# Nanobody against an Acetobacter DsrE family protein, mutation by mutation

The binder here is a nanobody (a single-domain antibody fragment), and the target is a DsrE family protein from Acetobacter. Both sequences are numbered straight along the chain, so the numbers won't match the usual antibody schemes.

Target: MSHPETEKADTNRGLAFFLCDNDFNRLHSAFMLAASALAMNRKVILFATGLGTKTLCREDRFDAAWQAAEAGLTAQGIATMATLREMIVAMHADLLVCETGLRRTGLKAEDMIEGVKIVGIPTFLDLSHDYKVITF

Starting design: QVQLQESGGGLVQAGGSLRLSCAASGSIADALLATWYRQAPGKQREWVATMKFNGTTFYASSVEGRFTLSRDNAKNTVYLQMNSLKPEDTAVYYCNLLKDWFEYWGQGTQVTVSS

Folding the sequences together gives this model.
């Protein structure tokens, strides 16, 4: 059986995603990794800032280019951003946006999906101190 | 490619039970997530229940305590046991697997709960 004193299975580091790019393909890869980590019982923080802030907005705030990219994923049977975002919420990822990211994108707090908290980079650094940080 | 087929839907009186099955044409043991969704006419698709890779399950608050998700890897089948059914549970139920960056959908099975 496991060796509690030497086994690290229950102490796997969380993943903290620093999302600052608005490129759909990069964001899709980030969300695939985040959803996979959550599915494997790792803690996940998503911190969206800069132009990446849009990734945590309500779906009705996405433009035609986003919808076209989604359709492409569906046609290939690849997991869509809608599915990934829903699972990330359902699996209780910590969802954070930066105030300056809202300002840069013209988005407001009410445009964010449920459960998003508005914080600054110092709060993100504090919450993620034991996490592996990944930037997209 | 994995194909999914839902079955077990039907008409049931309020308070009754149904068991939905989602049979996969390939292995489900390595799926990251197995999920049931439902969609009532004129409404958006709603998440119902998900099973993680290690078998851990979790549920929408509207069904928790009434619905139970399980699987049989030998039969490549995921089950949704639905108890204490209510008219608001009426919907088409869809099975979804997330496997190897792909998502697979079944065609859906109708559940109708009469008062």
């Amino acid at each position: 059986m496991s060796h509690p004193e030497t086994e690290k299975a229950d102490t796997n580091r969380g993943l903290a995603f620093f999302l600052c790019d608005n490129d759909f393909n990069r964001l899709h890869s980030a969300f695939m990794l985040a959803a996979s980590a959550l599915a494997m019982n790792r803690k996940v923080i998503l911190f969206a800032t800069g132009l990446g802030t849009k990734t945590l907005c309500r779906e009705d705030r996405f433009d035609a280019a986003w919808q076209a990219a989604e359709a492409g994923l569906t046609a290939q049977g690849i997991a869509t951003m809608a599915t990934l975002r829903e699972m990330i919420v359902a699996m209780h990822a910590d969802l954070l946006v930066c105030e300056t990211g809202l300002r840069r994108t013209g988005l407001k707090a009410e445009d964010m999906i449920e459960g998003v908290k508005i914080v600054g980079i110092p709060t993100f650094l504090d919450l993620s101190h034991d996490y592996k940080v990944i930037t997209f | 490619q994995v194909q999914l087929q839902e079955s077990g839907g039907g008409l049931v009186q309020a308070g009754g039970s149904l068991r939905l099955s989602c049979a996969a044409s390939g292995s489900i043991a390595d799926a990251l997530l197995a999920t049931w969704y439902r969609q009532a006419p004129g409404k958006q698709r709603e998440w119902v229940a998900t099973m993680k890779f290690n078998g851990t399950t979790f549920y929408a608050s509207s069904v928790e305590g009434r619905f139970t998700l399980s699987r049989d890897n030998a039969k490549n089948t995921v089950y949704l046991q639905m108890n204490s059914l209510k008219p608001e549970d009426t919907a088409v139920y869809y099975c979804n697997l997330l496997k190897d960056w792909f998502e697979y959908w079944g065609q859906g099975t109708q559940v109708t709960v009469s008062s």

The structures are computed models, and every effect on binding comes from a computed judgment of the interface; nothing was measured at the bench.

In the starting model, the nanobody sat on a greasy helical patch of the target built from Ala39, Met87, Ala90 and Met91. Leu33 in CDR1 packed in its middle, with framework Tyr37 and Trp47 beside it. CDR2 covered one edge, where Lys52 hydrogen-bonded to the target's Asn41 and to the backbone of its Leu38. CDR3 covered the other: Trp101 lay against target His28, Ser29 and Met32, Phe102 against Gly77 and Ile78, and Glu103 bonded to Gly77, Thr80 and Thr83.

Each trial below changed the best design so far, which I call the baseline.

## Trial 1: Thr35→Ser, Thr50→Asp, Phe58→Tyr, Phe102→Arg

For the variant with these four mutations, the interface with the target was predicted to bind far worse, so the starting design remained the baseline. Thr35 and Thr50 had only grazed target Met87, while Phe58 packed on Ala90 and Met91 and Phe102 on Gly77 and Ile78. The new complex was not modelled reliably enough to read contacts from. One plausible factor is Asp50, which put a negative charge near greasy Met87, but the four effects can't be separated.

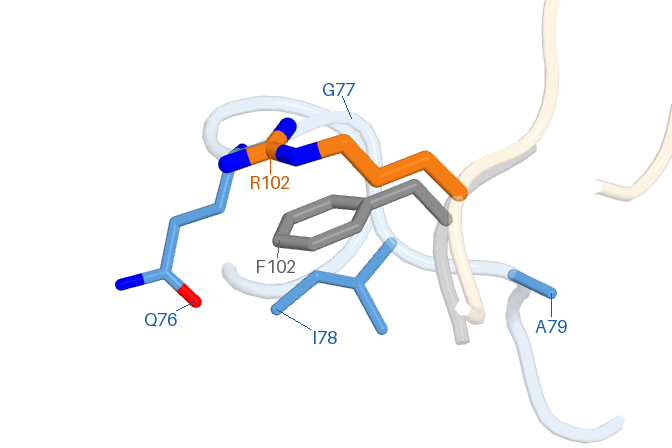
Phe102→Arg near target residues Gln76, Gly77, Ile78 and Ala79 (old side chain gray, new one orange, target blue). Only one of the repeated predictions is pictured each time, with dashes for its possible hydrogen bonds; the text goes by what most predictions agree on, which may be fewer bonds.

## Trial 2: Leu32→Ser, Asn54→Arg, Leu98→Pro, Phe102→Trp

Against the baseline, this variant lost on predicted affinity, and the baseline stayed put. Leu32 in CDR1 had packed on target Ser36, Ala39 and Met40, and Asn54 in CDR2 had hydrogen-bonded to Asn41. Leu98 made only light contact with Ala79 and Leu84. Again the model gave no dependable placement. Swapping greasy Leu32 for small, polar Ser probably gave up useful packing, though any of the four could be to blame.

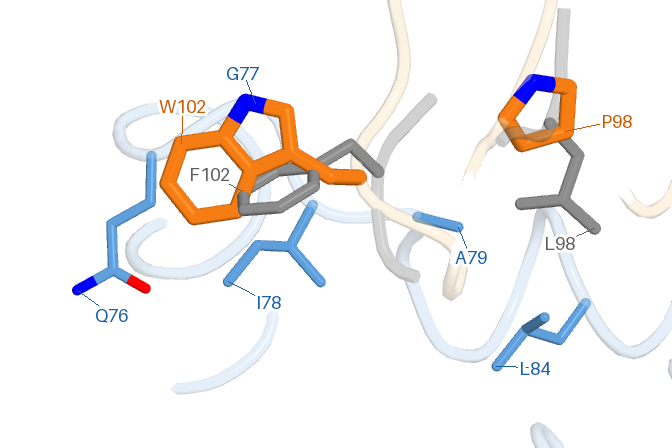
Phe102→Trp and Leu98→Pro near target residues Gln76, Gly77, Ile78, Ala79 and Leu84.

## Trial 3: Leu33→Phe, Phe102→Pro

It was the Leu33→Phe, Phe102→Pro variant whose binding was assessed here, and that binding was predicted to be far weaker than the baseline's, which was kept. Leu33 had packed on target Ala39, Met87 and Met91, and Phe102 on Gly77 and Ile78. With no trustworthy pose, the new contacts are unknown. Pro102 offers less greasy surface than Phe, which may have hurt, but Phe33 changed at the same time.

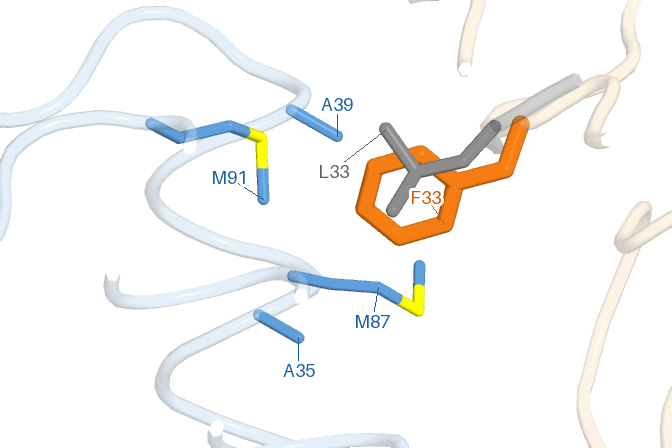
Leu33→Phe near target residues Ala35, Ala39, Met87 and Met91.

## Trial 4: Leu33→Glu

Where Leu33→Glu was made, this binder's predicted affinity slipped a long way, and the baseline did not move. This was a single mutation, so the effect belongs to position 33. Leu33 had been packed against target Ala39, Met87 and Met91, all greasy. No reliable pose came back for Glu33, but the likely reason is simple: a negative charge has little to gain among those side chains.

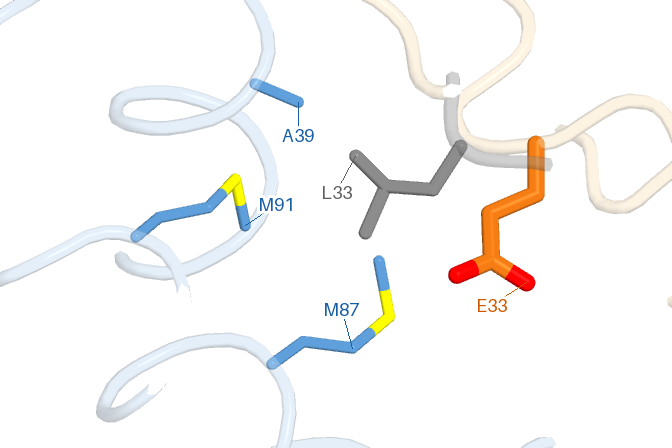
Leu33→Glu near target residues Ala39, Met87 and Met91.

## Trial 5: Phe53→Ile

Applied to this binder, Phe53→Ile was predicted to be strongly beneficial for binding the target, and it became the new baseline. Oddly, the CDR2 residue itself hardly changed its contacts: Phe53 had brushed target Ala39, and so did Ile53. Elsewhere, Thr50 gained packing on Met87 while Phe102 lost Gly77. Ile is smaller and not aromatic, which may suit the space beside small Ala39, but the contacts don't account for so large a gain.

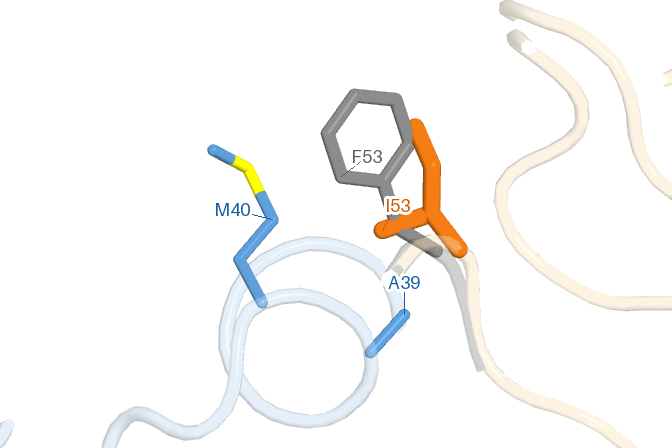
Phe53→Ile near target residues Ala39 and Met40.

## Trial 6: Leu33→Ile

Per the model, Leu33→Ile probably did not alter affinity for the target, and the baseline was left as it was. Ile33 packed on the same three target residues as Leu33: Ala39, Met87 and Met91. Small changes elsewhere went both ways, with Asn54 bonding to Asn41 while Trp47 and Thr50 let go of Met87. Leu and Ile are alike in size and greasiness, which probably explains the tie.

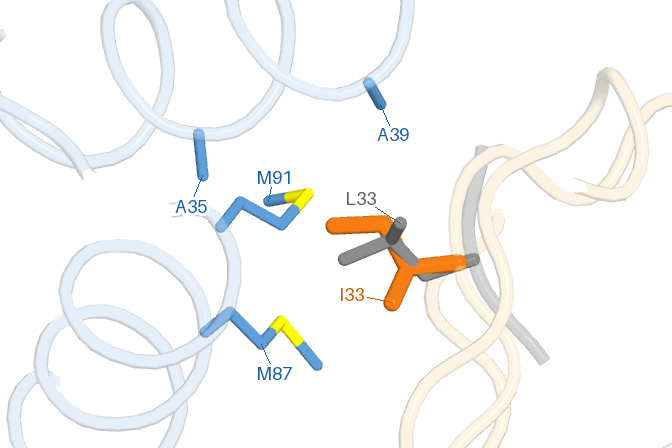
Leu33→Ile near target residues Ala35, Ala39, Met87 and Met91.

## Trial 7: Lys52→Asp, Asn54→Thr

For the Lys52→Asp, Asn54→Thr variant, the interface with the target was predicted to bind better, and this pair became the baseline. On paper Lys52 lost a lot: its bonds to Asn41 and the backbone of Leu38 went, along with packing on Met91, leaving Asp52 only Ala39. Thr54, however, packed on target Met40, where Asn54 had merely touched Asn41. Thr35 also gained Met87, and Phe58 gained His92. That extra packing may have outweighed the lost bonds, but the two mutations weren't tested apart.

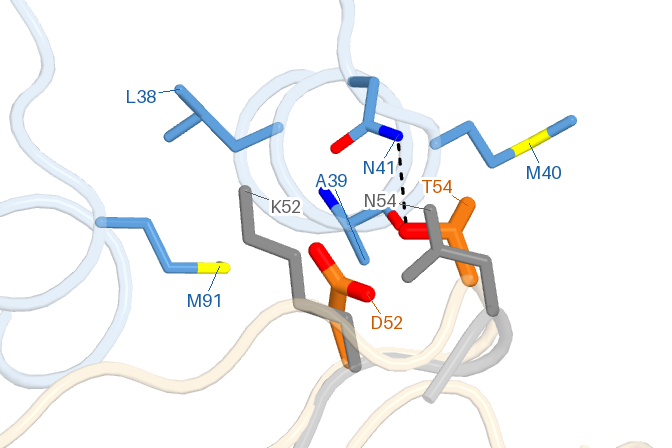
Lys52→Asp and Asn54→Thr near target residues Leu38, Ala39, Met40, Asn41 and Met91.

## Trial 8: Thr50→Ile, Asp52→Leu, Leu98→Phe, Glu103→Leu

Against the baseline, this four-mutation variant lost on predicted affinity and was not carried forward. Ile50 slipped off target Met87. Leu52 kept Ala39 and added Met91, and Phe98 added Met32, Leu84 and Met87 to Ala79. Leu103 kept the backbone pairing with Gly77 but lost the bond to Thr83. More greasy contact didn't bring a better prediction; the bulkier Phe98 may have carried a cost that a contact list doesn't show.

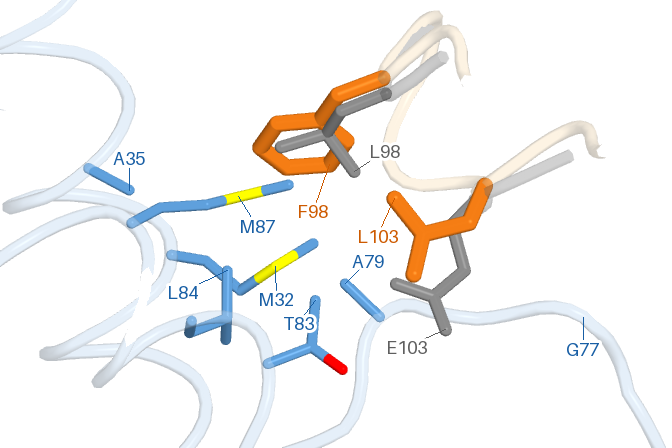
Glu103→Leu and Leu98→Phe near target residues Met32, Ala35, Gly77, Ala79, Thr83, Leu84 and Met87.

## Trial 9: Thr50→Val, Asp52→Lys, Phe58→Ile, Phe102→Arg

It was the variant with these four mutations whose binding was assessed here, and that binding was predicted to be stronger than the baseline's, so it took over as baseline. Val50 kept Met87. Lys52, the original residue, regained its bonds to target Asn41 and the Leu38 backbone. Ile58 kept Met91 but gave up Ala90 and His92. Arg102 traded Ile78 for Gly77 and a bond to the backbone of Gln76. The two long, polar side chains probably helped by adding hydrogen bonds, but Arg102 had also been in the losing set of trial 1, so it is no guarantee by itself.

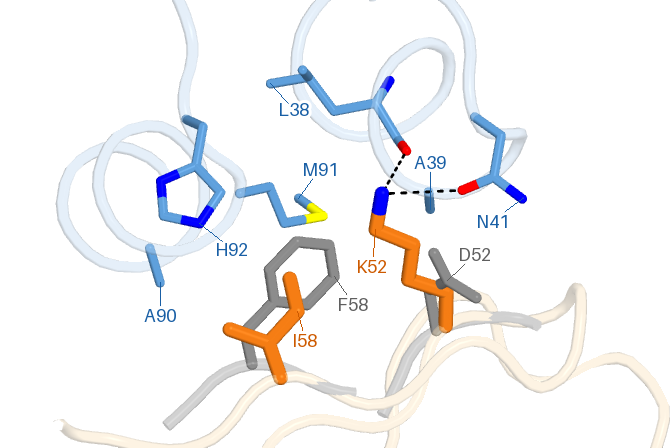
Asp52→Lys and Phe58→Ile near target residues Leu38, Ala39, Asn41, Ala90, Met91 and His92.

## Trial 10: Ile53→Met, Leu98→Trp

Where Ile53→Met and Leu98→Trp were made, this binder's predicted affinity slipped, and the baseline held. Met53 only skimmed target Ala39, on which Ile53 had packed. Trp98 kept Ala79 and added Thr83, Leu84 and Met87. Meanwhile, its CDR3 neighbor Trp101 lost His28 and Ser29, and Glu103 lost a bond to Thr80. The sheer size of Trp98 may have disturbed the rest of the loop, though Met53 could share the blame.

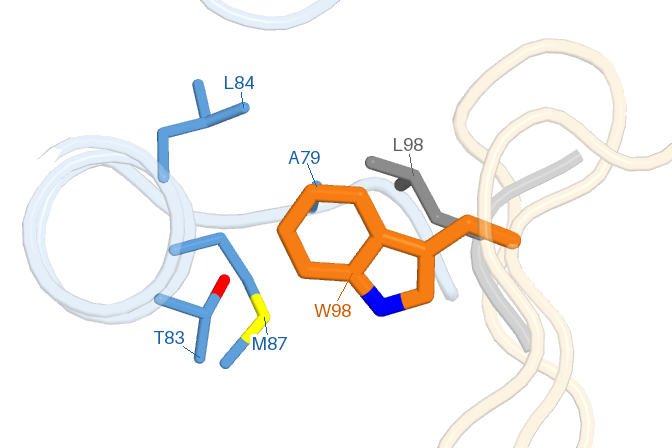
Leu98→Trp near target residues Ala79, Thr83, Leu84 and Met87.

## Trial 11: Leu32→Tyr, Lys52→Asp

Applied to this binder, Leu32→Tyr with Lys52→Asp was predicted to be severely detrimental to binding the target, leaving the baseline in place. Tyr32 kept target Ser36 but lost Ala39. Asp52 again kept only Ala39, giving up both of the Lys52 hydrogen bonds. Thr56 lost Asn41, and Trp101 lost His28 and Ser29. Asp is shorter than Lys and oppositely charged, so it probably couldn't replace those bonds; still, the same swap sat in the improved pair of trial 7, so its effect seems to depend on its surroundings.

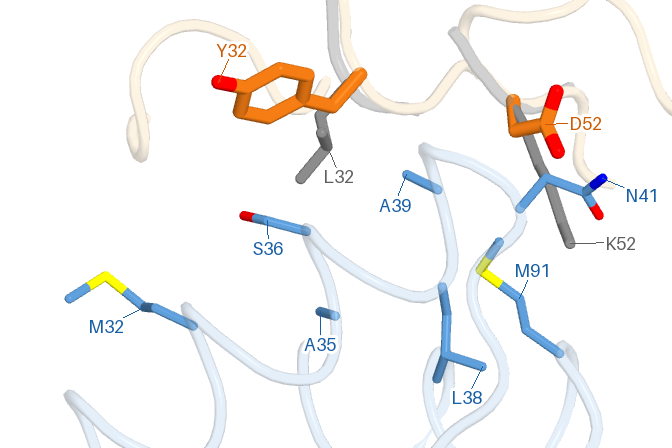
Lys52→Asp and Leu32→Tyr near target residues Met32, Ala35, Ser36, Leu38, Ala39, Asn41 and Met91.

## Trial 12: Thr56→Gln, Leu98→Ser

Per the model, Thr56→Gln with Leu98→Ser probably did not alter affinity for the target, so the baseline was kept. Gln56 lost the hydrogen bond to target Asn41, and Ser98 lost Leu98's packing on Ala79. Leu32, Leu33 and Thr35 each dropped a contact too. On the other side, Trp101 gained bonds to Ser36 and the backbone of Met32, plus packing on Ala35. Those gains may have balanced the losses.

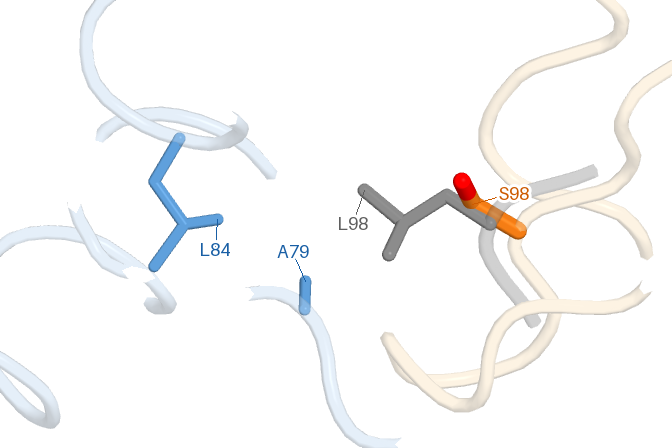
Leu98→Ser near target residues Ala79 and Leu84.

## Trial 13: Glu103→Ile

For the Glu103→Ile variant, the interface with the target was predicted to bind no differently, and the baseline stood. Ile103 kept the backbone pairing with target Gly77 and the packing on Ala79. It lost the side-chain bonds to Thr80 and Thr83, since Ile has no polar group to make them. The tie suggests those bonds counted for little in the prediction.

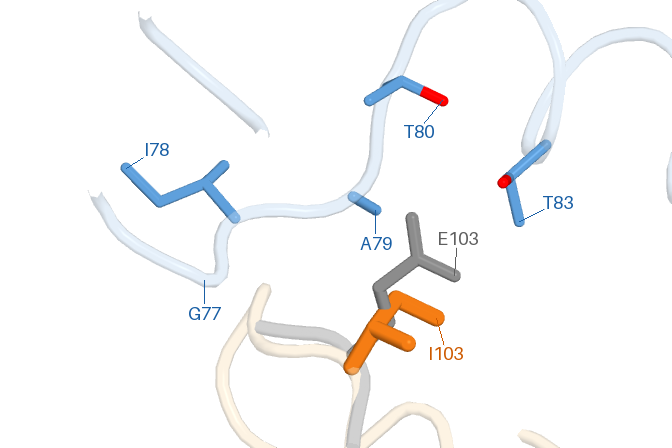
Glu103→Ile near target residues Gly77, Ile78, Ala79, Thr80 and Thr83.

## Trial 14: Trp101→Phe

Against the baseline, the Trp101→Phe variant tied on predicted affinity, and the baseline was retained. Phe101 held on to target Met32 and to the backbone pairing with Ala79, but no longer packed on His28 or Ser29. Phe is smaller yet still aromatic and greasy, and that was probably enough here.

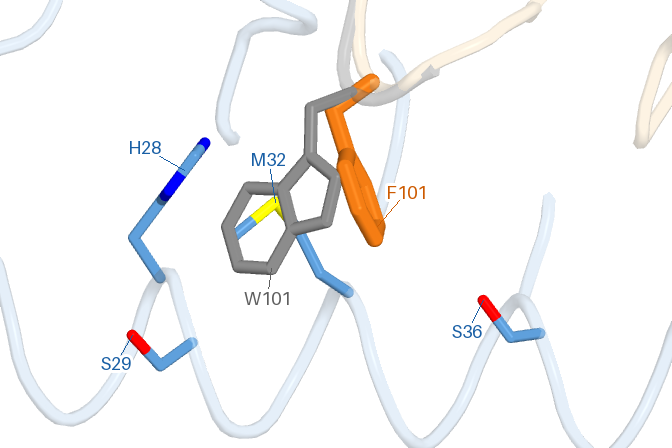
Trp101→Phe near target residues His28, Ser29, Met32 and Ser36.

## Trial 15: Leu33→Glu, Thr54→Ile, Thr56→Ala, Glu103→Lys

It was this four-mutation variant whose binding was assessed here, and that binding was predicted to be far weaker than the baseline's, which stayed. Glu33 kept only Met87 of Leu33's three target contacts. Ile54 still packed on Met40 and Asn41 but lost its hydrogen bond, and Ala56 lost its own bond to Asn41. Lys103 kept Thr83 alone, losing even the backbone pairing with Gly77. The charge at position 33 is a likely contributor, since Glu there did badly by itself in trial 4.

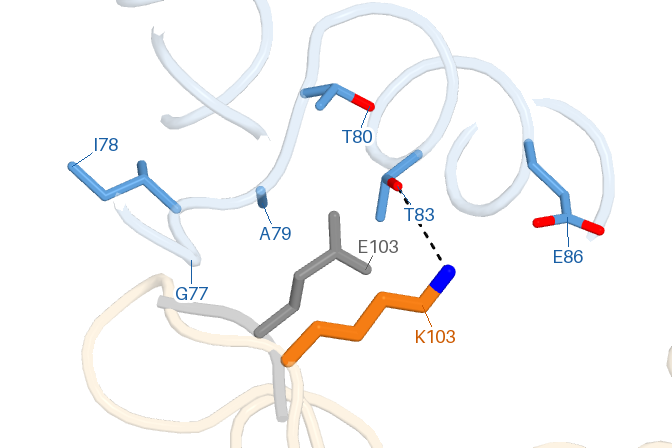
Glu103→Lys near target residues Gly77, Ile78, Ala79, Thr80, Thr83 and Glu86.

## Trial 16: Leu32→Trp, Leu33→Phe, Thr54→Trp, Leu98→Phe

Where these four mutations were made, this binder's predicted affinity slipped badly, and the baseline was unchanged. Trp32 kept target Ser36 and Ala39, Phe33 kept its three partners and added Ala35, and Phe98 added Met32, Thr83 and Leu84. Trp54 kept Met40 but lost Asn41, and Thr56 lost its bond to Asn41 as well. Four bulky aromatics at once probably crowded the interface, whatever contacts they gained.

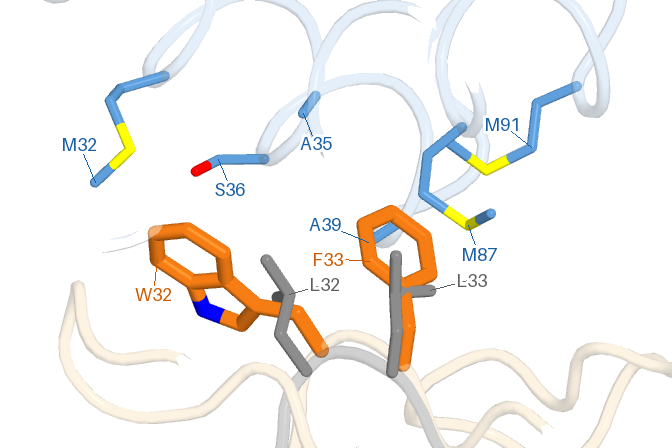
Leu33→Phe and Leu32→Trp near target residues Met32, Ala35, Ser36, Ala39, Met87 and Met91.

## Trial 17: Leu33→Trp, Thr35→Phe, Thr56→His, Arg102→Thr

Applied to this binder, these four mutations together were predicted to be severely detrimental to binding the target, and the baseline stood. Trp33 exchanged target Ala39 for Ala35, and Phe35 kept Met87. His56 packed on Asn41 without the hydrogen bond. Thr102 barely reached Gly77 and lost the bond to the Gln76 backbone, probably because it is much shorter than Arg. Trp101 also lost His28 and Ser29.

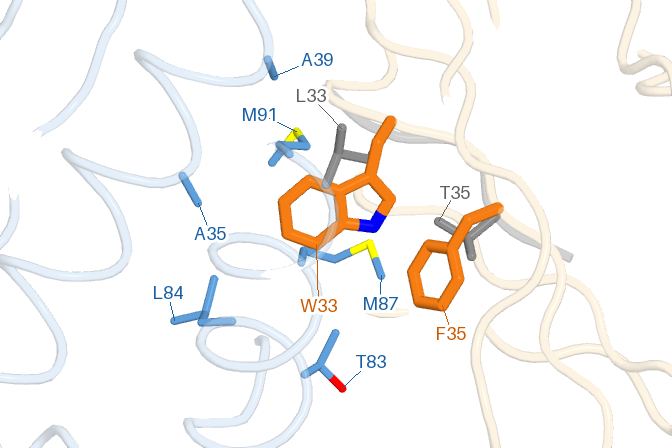
Leu33→Trp and Thr35→Phe near target residues Ala35, Ala39, Thr83, Leu84, Met87 and Met91.

## The best design

The best design was the one from trial 9, predicted to bind far better than the start. It carries Thr50→Val, Phe53→Ile, Asn54→Thr, Phe58→Ile and Phe102→Arg, with Lys52 as it began.

Final design: QVQLQESGGGLVQAGGSLRLSCAASGSIADALLATWYRQAPGKQREWVAVMKITGTTIYASSVEGRFTLSRDNAKNTVYLQMNSLKPEDTAVYYCNLLKDWREYWGQGTQVTVSS

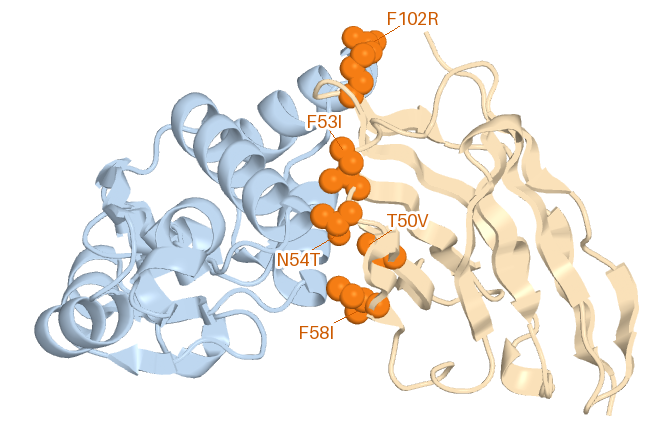
The whole final complex, target pale blue and binder pale orange, with side chains that differ from the start as orange spheres.

## What this target wants from a binder

The predictions favor a medium-sized, greasy side chain at position 33, against target Ala39, Met87 and Met91. Leu and Ile were equivalent, Glu was clearly bad, and Phe and Trp appeared only in losing combinations. Position 32 looks similar, since Ser, Tyr and Trp all lost there, though never alone.

In CDR2, Ile at 53 is the best-supported change, even if its contacts don't say why. Val50, Thr54 and Ile58 came in with winning groups, so their individual worth is unproven. Lys52 made the most contacts around Leu38 and Asn41, but Asp was in one winning pair and one losing pair, so that position remains open.

In CDR3, position 101 wants an aromatic that covers Met32, and either Trp or Phe will do. Glu103 tolerated Ile, so the backbone pairing with Gly77 may matter more than the side chain; Lys came up only in a poor combination that lost that pairing. Arg102 can bond to the Gln76 backbone, but it has both won and lost in company. At 98, Leu seems sufficient, and larger aromatics gained contacts without ever being in a winning set.

Overall, the predictions favor avoiding charge in the greasy center and being wary of extra bulk there: on this target, more contacts often did not mean better predicted binding.